Client: Which surface of the target does this nanobody cover? The target is an SH2 domain-containing protein from Helobdella robusta.

Target sequence: MLIRWYHGPITRQEAESRLRNEREGSYLIRNSESNRLDYSLSIKSSNGCVHLKIVTNHEGRFILGQCSQPFASVPKMIQYYTLNKLPIKGAEHMSLTFPVGY

Starting nanobody: DVQLVESGGGLVHPGGSLRLSCAASGRGFFKRTVGWFRQAPGKDREFVAAINLVLGITYYADSVQGRFTISRDNDKNSVYLQMNSLKPEDTAVYYCAAGTNSFSPDRAEYYDYWGRGTQVTVSS

Structure prediction before any mutation:
């Protein structure tokens, strides 16, 4: 089972490079630069790229940018936001539309 | 600190099946990559399968692809290795391991915690 939107431990700058020529709503998942156990979502918007940390609450559920509802897994979070607008200031009009392959 | 305990090993005839379990305790297990490795006598430890518990991504060595299935329970406290169509060359001690590297899950040096192993023997 190959997950194409996961790019591993690339930097924020490399994520921006991979999204530079992509459409608005293009996205990827990468490891967080500050903690290898955490992940970040990088999204192409009309004004450049938005980077959001996926944090874990005390119950082991996942929250996007400290603003979303909790999810049981990152794939379920992504699936949800392919159909719903992101709950994040500056990206409220966007969904996760186009996964970017590595 | 994660502690891992394997179970489910045993003796089985060629073509048979076994299901290995890796029970975990400790903080942070659900955020890790869990791998299965095996070591036959006189051989180096080799990668079998892994699962990233956060992303749900699974990985398999070529030698077990299509025969083995790695999975987890809903609460992420246990990982399973379903082993079907077993062959004599699958005979080994099977080790469960937990680590942080999801991009190179086949490299044992990226696993921080290891179980004691469970013996699998495939013999006529």
């Amino acid at each position: 089972m190959l997950i194409r939107w996961y790019h591993g431990p690339i930097t924020r700058q490399e994520a921006e490079s991979r999204l530079r020529n992509e459409r608005e709503g293009s996205y990827l998942i990468r490891n967080s630069e500050s903690n290898r156990l955490d992940y970040s979502l990088s999204i192409k918007s009309s004004n450049g790229c938005v980077h959001l940390k996926i944090v874990t609450n005390h119950e082991g559920r996942f929250i996007l940018g400290q603003c979303s509802q909790p999810f049981a897994s990152v794939p379920k979070m992504i699936q949800y936001y392919t159909l719903n607008k992101l709950p994040i200031k500056g990206a409220e009009h966007m969904s996760l539309t186009f996964p970017v392959g590595y | 600190d994660v502690q891992l305990v394997e179970s489910g090993g045993g003796l089985v005839h060629p073509g048979g099946s076994l299901r290995l379990s890796c029970a975990a305790s400790g903080r942070g297990f659900f955020k890790r990559t869990v791998g299965w490795f095996r070591q036959a006598p006189g051989k180096d430890r080799e990668f079998v399968a892994a699962i990233n518990l956060v992303l749900g991504i699974t990985y398999y060595a070529d030698s077990v692809q299509g025969r083995f299935t790695i999975s987890r329970d809903n609460d992420k406290n246990s990982v399973y290795l379903q082993m079907n169509s077993l062959k004599p060359e699958d005979t080994a001690v099977y080790y469960c391991a937990a680590g942080t590297n999801s991009f190179s899950p086949d490299r044992a040096e990226y696993y921080d915690y290891w179980g004691r192993g469970t013996q699998v023997t495939v013999s006529s």

Consultant: It covers a largely hydrophobic patch formed by the target's Trp5, Tyr6, Leu37, Tyr39, Phe62 and Val74. CDR2 sits on the tyrosines, CDR1 reaches Thr56, Phe62 and Asp38, and CDR3 lies against Leu37 and the loop around Pro9. Numbering is sequential along each chain, with no antibody scheme. All structures and binding effects here are computed predictions, not laboratory measurements. Each mutant is compared with the reference, the best design so far.

Client: Does the nanobody bind better with Asn52→Arg?

Consultant: Yes, it is predicted to bind far better, and it becomes the reference. This CDR2 residue trades a hydrogen bond to the target's Tyr39 for packing against Tyr6. In CDR3, Asn101 gains hydrogen bonds to the target backbone at Arg36 and Leu37, while Phe103 leaves the target's His7 and Gly8. Part of the benefit may therefore be indirect.

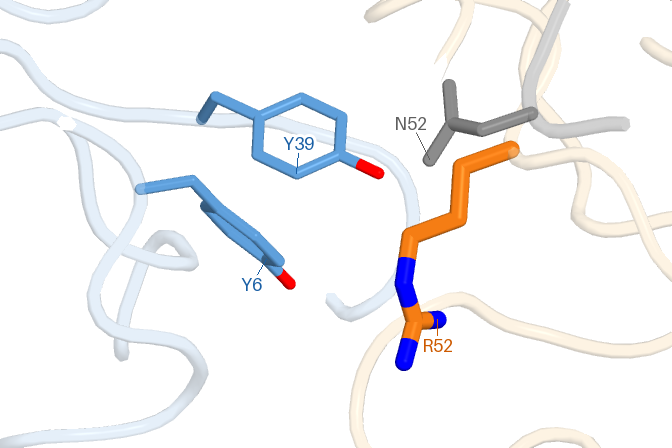
Asn52→Arg, with the old side chain gray, the new one orange, and the target's Tyr6 and Tyr39 blue. Only one of the repeated predictions is pictured each time, with dashes for its possible hydrogen bonds; some don't hold up in repeat predictions, and the text doesn't count them.

Client: Would Ser102→Asn hurt how it sticks?

Consultant: No, it is actually expected to help, and it is carried forward. The CDR3 serine only grazes the target's Pro9, Asn31 and Arg36, whereas asparagine rests against Arg36, probably thanks to its extra reach.

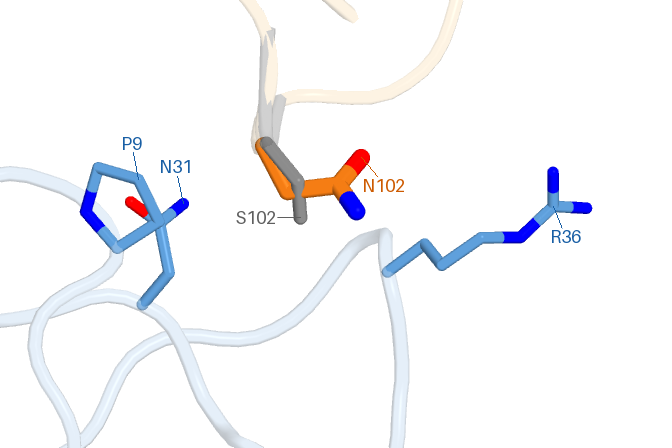
Ser102→Asn beside the target's Pro9, Asn31 and Arg36.

Client: Does the Asn101→Arg mutant outperform the reference?

Consultant: No, it is predicted to underperform badly. In CDR3, Asn101 hydrogen-bonds to the target's Asn31, Arg36, Leu37 and Tyr39. The mutant cannot be placed reliably, but a long, positive side chain plausibly disrupts that network.

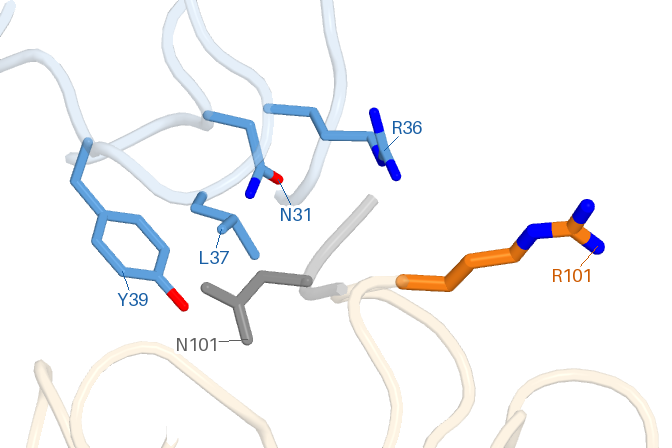
Asn101→Arg among the target's Asn31, Arg36, Leu37 and Tyr39.

Client: Is binding better with Leu55→Lys/Thr100→Leu?

Consultant: No, predicted binding is far worse. Leu55 in CDR2 nestles among the target's Trp5, Tyr6, Tyr39 and Val74, and Thr100 in CDR3 touches Arg36 and Leu37. No dependable complex emerges for the mutant. Burying lysine's charge is a likely problem, though this pair alone cannot assign blame.

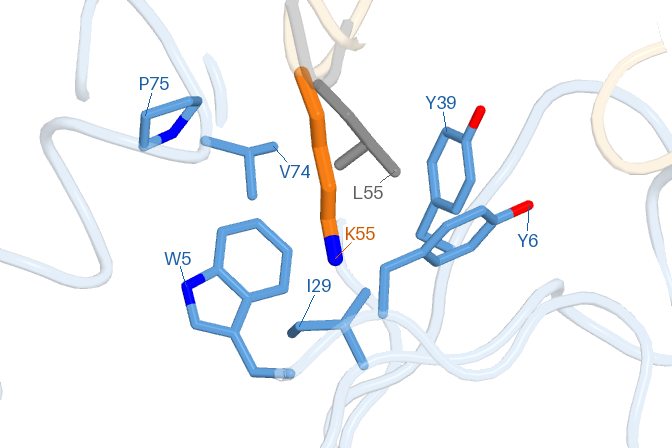
Leu55→Lys laid onto the earlier design's pose, near the target's Trp5, Tyr6, Tyr39 and Val74.

Client: Would Val54→Ala/Gly56→Glu hurt?

Consultant: No, the prediction is that it helps, so both CDR2 mutations join the reference. Like valine, alanine touches the target's Tyr39 and Phe62, but it replaces packing against Val74 with a hydrogen bond between backbones. Where glycine has no steady contact, glutamate hydrogen-bonds to the target's Ser73 and lies against it and Pro75. The binder's Lys31 also reaches Phe62. Either mutation, or both, could be responsible.

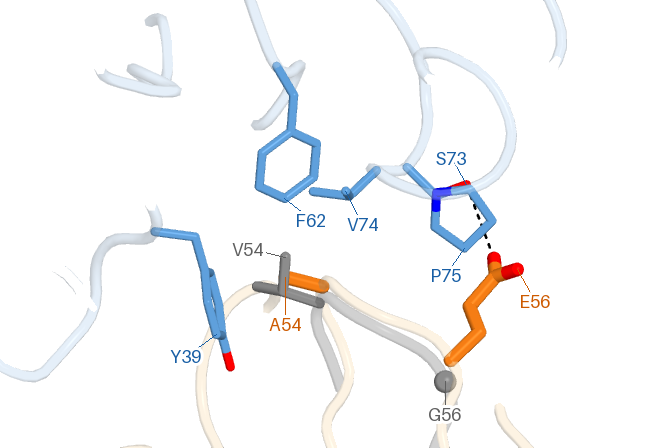
Val54→Ala/Gly56→Glu with the target's Tyr39, Phe62, Ser73, Val74 and Pro75.

Client: Does the reversal Arg52→Asn outperform this reference?

Consultant: No, it falls far behind in the predictions. Asparagine gives up the target's Tyr6 and bonds to Tyr39 again. The binder's Asn101 loses its backbone bond to the target's Arg36, Asn102 loses its packing there, and Lys31 leaves Phe62. The binder's Phe103 gains contact with Tyr6, Gly8 and Pro9, apparently without compensating.

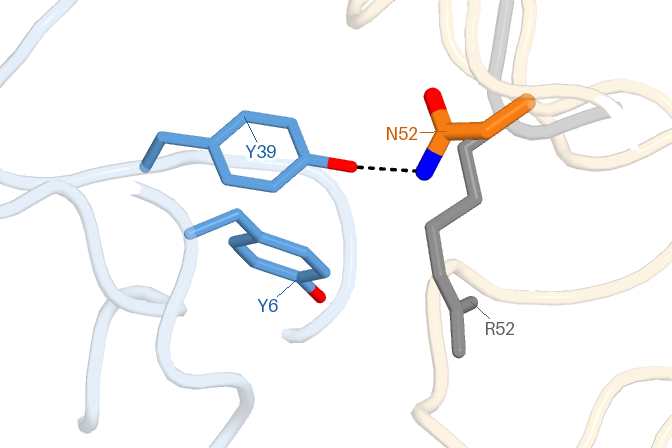
Arg52→Asn beside the target's Tyr6 and Tyr39.

Client: Does it bind better with Ala54→Val/Asn101→Arg?

Consultant: No, computed binding is far worse. Valine loses the backbone bond to the target's Val74. Arginine loses Asn101's hydrogen bonds and brings positive charge close to the target's Arg36, which the binder's Asn102 no longer touches. Given its earlier result alone, arginine could account for much of the damage.

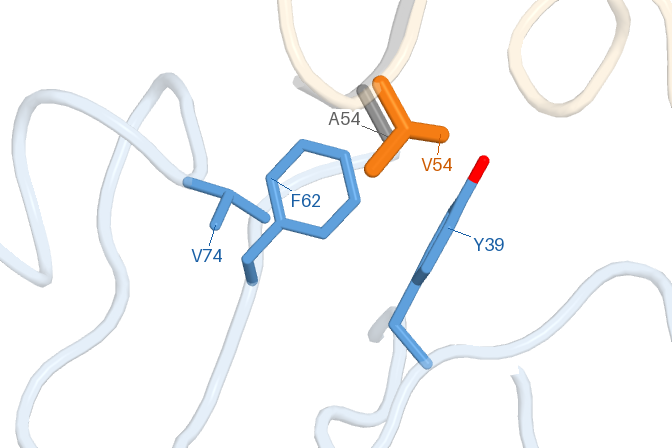
Ala54→Val against the target's Tyr39, Phe62 and Val74.

Client: Would Arg32→Asp weaken its hold?

Consultant: Yes, it is predicted to hurt severely. Arg32 in CDR1 leans on the target's Leu37, and the mutant has no trustworthy placement. Aspartate may be too short for that contact, and its charge may be unwelcome near the target's Asp38.

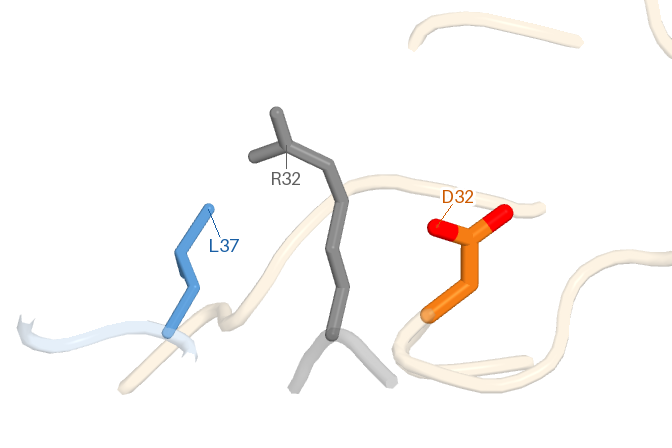
Arg32→Asp next to the target's Leu37.

Client: Does Phe30→Tyr/Glu56→Arg beat the reference?

Consultant: No, it is expected to do far worse. In CDR1, tyrosine adds a hydrogen bond to the target's Thr56 but loses phenylalanine's contact with Phe62. Arginine keeps the target's Pro75 but loses Ser73. Both losses could matter, and their effects cannot be separated here.

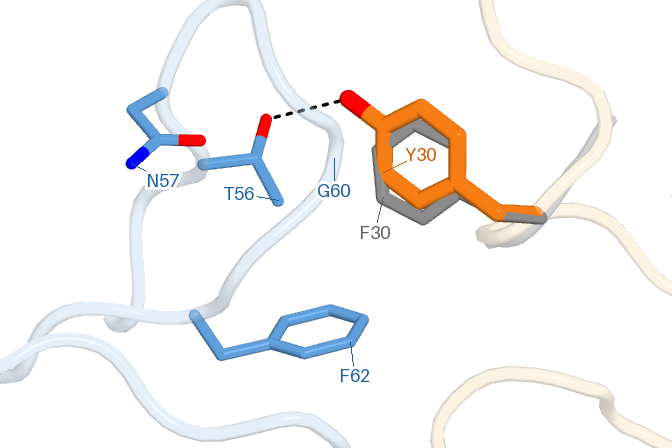
Phe30→Tyr with the target's Thr56, Asn57, Gly60 and Phe62.

Client: Is binding better with Thr100→Leu alone?

Consultant: No, it is predicted to be about the same, so threonine stays. Both side chains lie against the target's Arg36 and Leu37. This points to lysine as the trouble in Leu55→Lys/Thr100→Leu, although the reference has since changed.

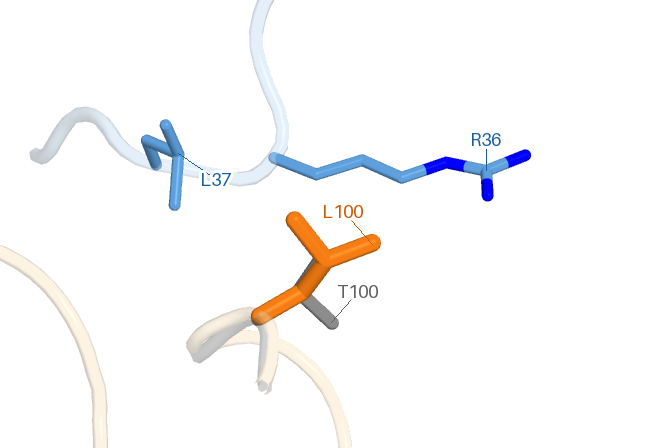
Thr100→Leu beside the target's Arg36 and Leu37.

Client: Would Asn101→Arg alone hurt the current reference?

Consultant: Yes, modelled binding drops sharply. Arginine touches the target's Arg36, but that sets like charges together, and asparagine's hydrogen bonds vanish. The binder's Thr100 also comes away from Arg36 and Leu37. Repulsion and lost bonds probably both contribute.

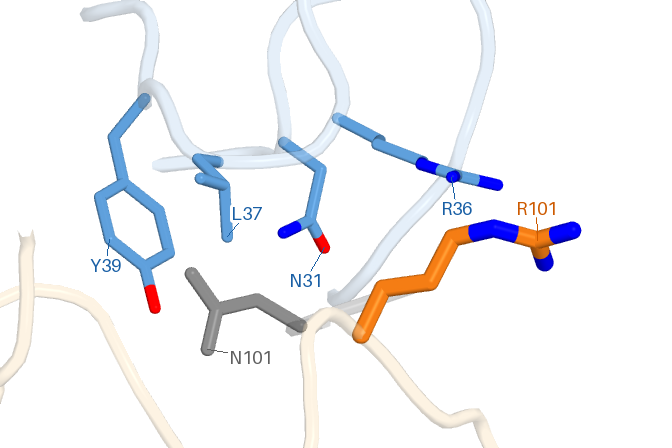
Asn101→Arg with the target's Asn31, Arg36, Leu37 and Tyr39.

Client: Does the Arg52→Ser mutant outperform the reference?

Consultant: No, it is predicted to trail by a wide margin. Serine only brushes the target's Tyr39, and both this position and the binder's Ile57 lose Tyr6. The binder's Glu56 exchanges Pro75 for a salt bridge to the target's Lys76. Since serine and asparagine both fare poorly, arginine's reach to Tyr6 seems important.

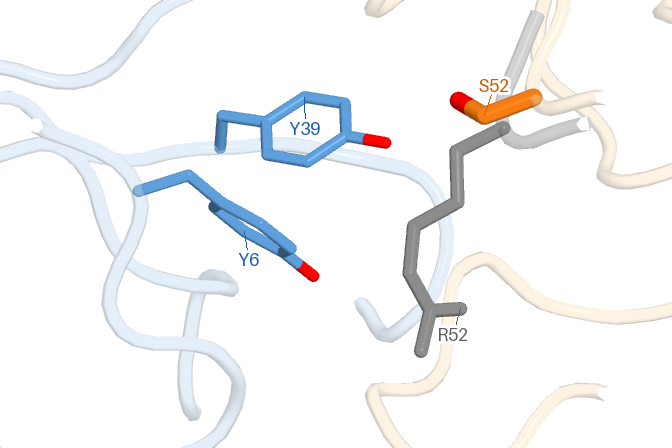
Arg52→Ser near the target's Tyr6 and Tyr39.

Client: Does it bind better with Arg32→Phe/Leu55→Phe?

Consultant: No, expected binding is far worse. With no reliable arrangement for the mutant, its contacts are unknown. Rigid rings may fit poorly where Arg32 meets the target's Leu37, where Leu55 enters the target's aromatic cluster, or in both places.

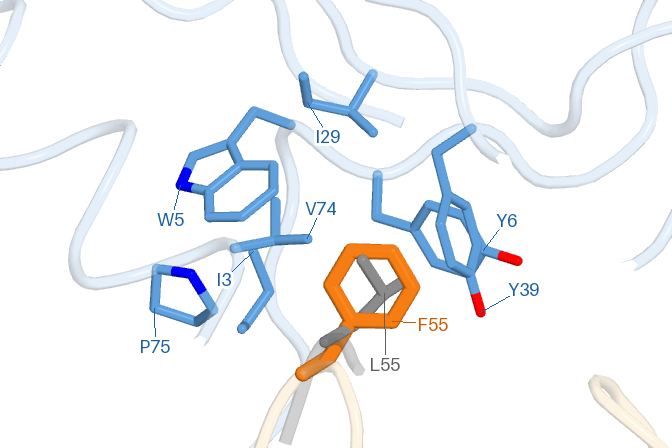
Leu55→Phe amid the target's Trp5, Tyr6, Ile29, Tyr39 and Val74.

Client: Would Ala54→Leu hurt?

Consultant: Yes, it is predicted to weaken binding. Leucine keeps alanine's contacts with the target's Tyr39 and Phe62 and the backbone bond to Val74, so the contacts do not explain the result. Space may simply be tight.

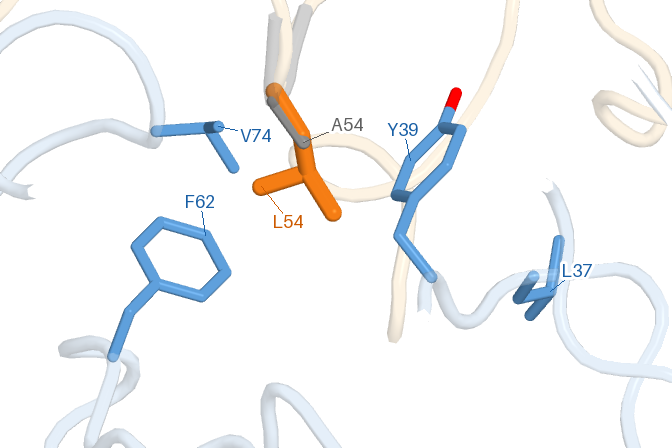
Ala54→Leu with the target's Leu37, Tyr39, Phe62 and Val74.

Client: Does Glu56→Trp/Thr100→His outperform the reference?

Consultant: No, it underperforms in the predictions. Tryptophan spreads over the target's Ser73, Pro75 and Lys76 but lacks glutamate's hydrogen bond. Histidine gains a hydrogen bond to the target's Arg36 but leaves Leu37. Either trade could be the costly one.

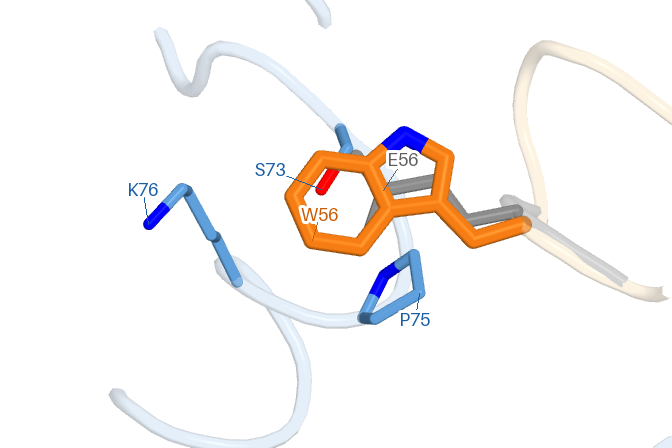
Glu56→Trp beside the target's Ser73, Pro75 and Lys76.

Client: Is binding better with Phe30→Leu?

Consultant: No, computed binding is worse. Phenylalanine covers the target's Thr56, Gly60 and Phe62, while leucine merely skims Phe62. This stretch of strand seems to suit a broad, flat ring.

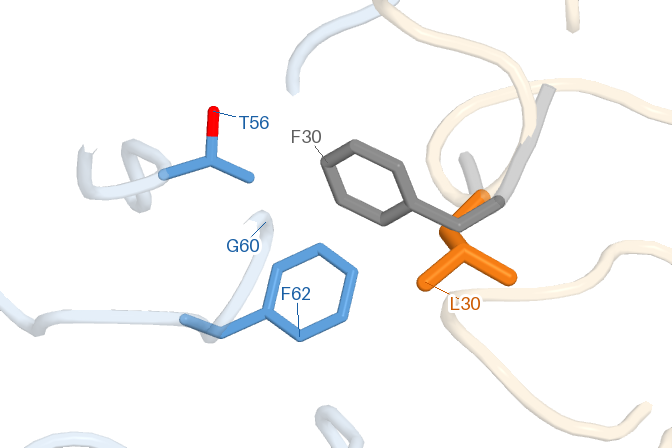
Phe30→Leu against the target's Thr56, Gly60 and Phe62.

Client: Would Leu55→Trp/Thr100→Val hurt how it sticks?

Consultant: Yes, a large loss is predicted, and no convincing complex results. Tryptophan may be too bulky for leucine's place among the target's Trp5, Tyr6, Tyr39 and Val74. Valine is less suspect, as it matches threonine's size and leucine is tolerated there, but neither mutation appears alone.

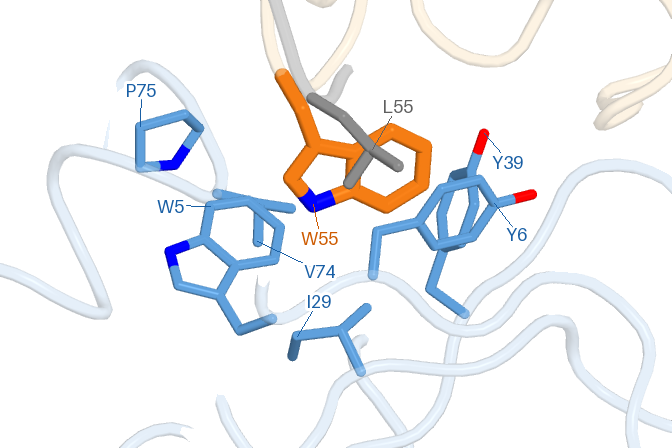
Leu55→Trp laid onto the earlier design's pose, near the target's Trp5, Tyr6, Tyr39 and Val74.

Client: Which design comes out best overall?

Consultant: The one carrying Asn52→Arg/Val54→Ala/Gly56→Glu/Ser102→Asn. It is predicted to bind far better than the start, with a confidently modelled interface.

Final sequence: DVQLVESGGGLVHPGGSLRLSCAASGRGFFKRTVGWFRQAPGKDREFVAAIRLALEITYYADSVQGRFTISRDNDKNSVYLQMNSLKPEDTAVYYCAAGTNNFSPDRAEYYDYWGRGTQVTVSS

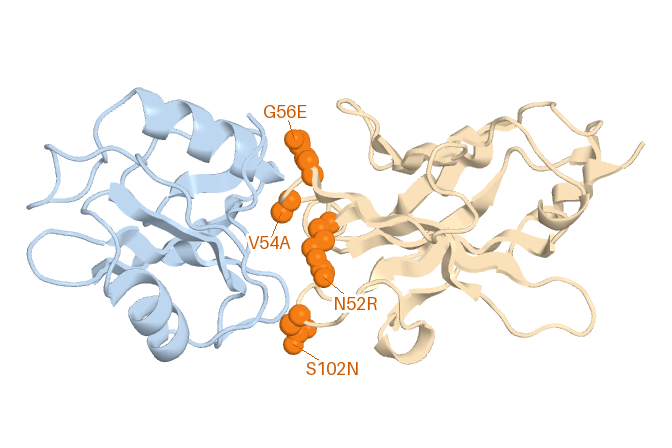
The whole final complex, with the target pale blue, the binder pale orange, and side chains that differ from the start as orange spheres.

Client: So what does this target want from a binder?

Consultant: In CDR2, the predictions favor arginine at 52 reaching the target's Tyr6, a small alanine at 54 beside Tyr39 and Phe62, and leucine at 55 in the hydrophobic cluster. Glutamate at 56, bonding to the target's Ser73, is also favored, though the evidence comes only from paired mutations.

In CDR3, they favor asparagine at 101, hydrogen-bonding to the target from Asn31 to Tyr39, and asparagine at 102 against Arg36. Position 100 accepts threonine or leucine. In CDR1, they favor phenylalanine at 30 over the target's Phe62 and arginine at 32 against Leu37, while the unmutated Lys31 supplies a salt bridge to Asp38.

They argue against arginine at binder position 101, short polar residues at 52, aspartate at 32, and leucine at 30 or 54. Charged or aromatic residues at 55 also look risky, although each appears only alongside a second mutation.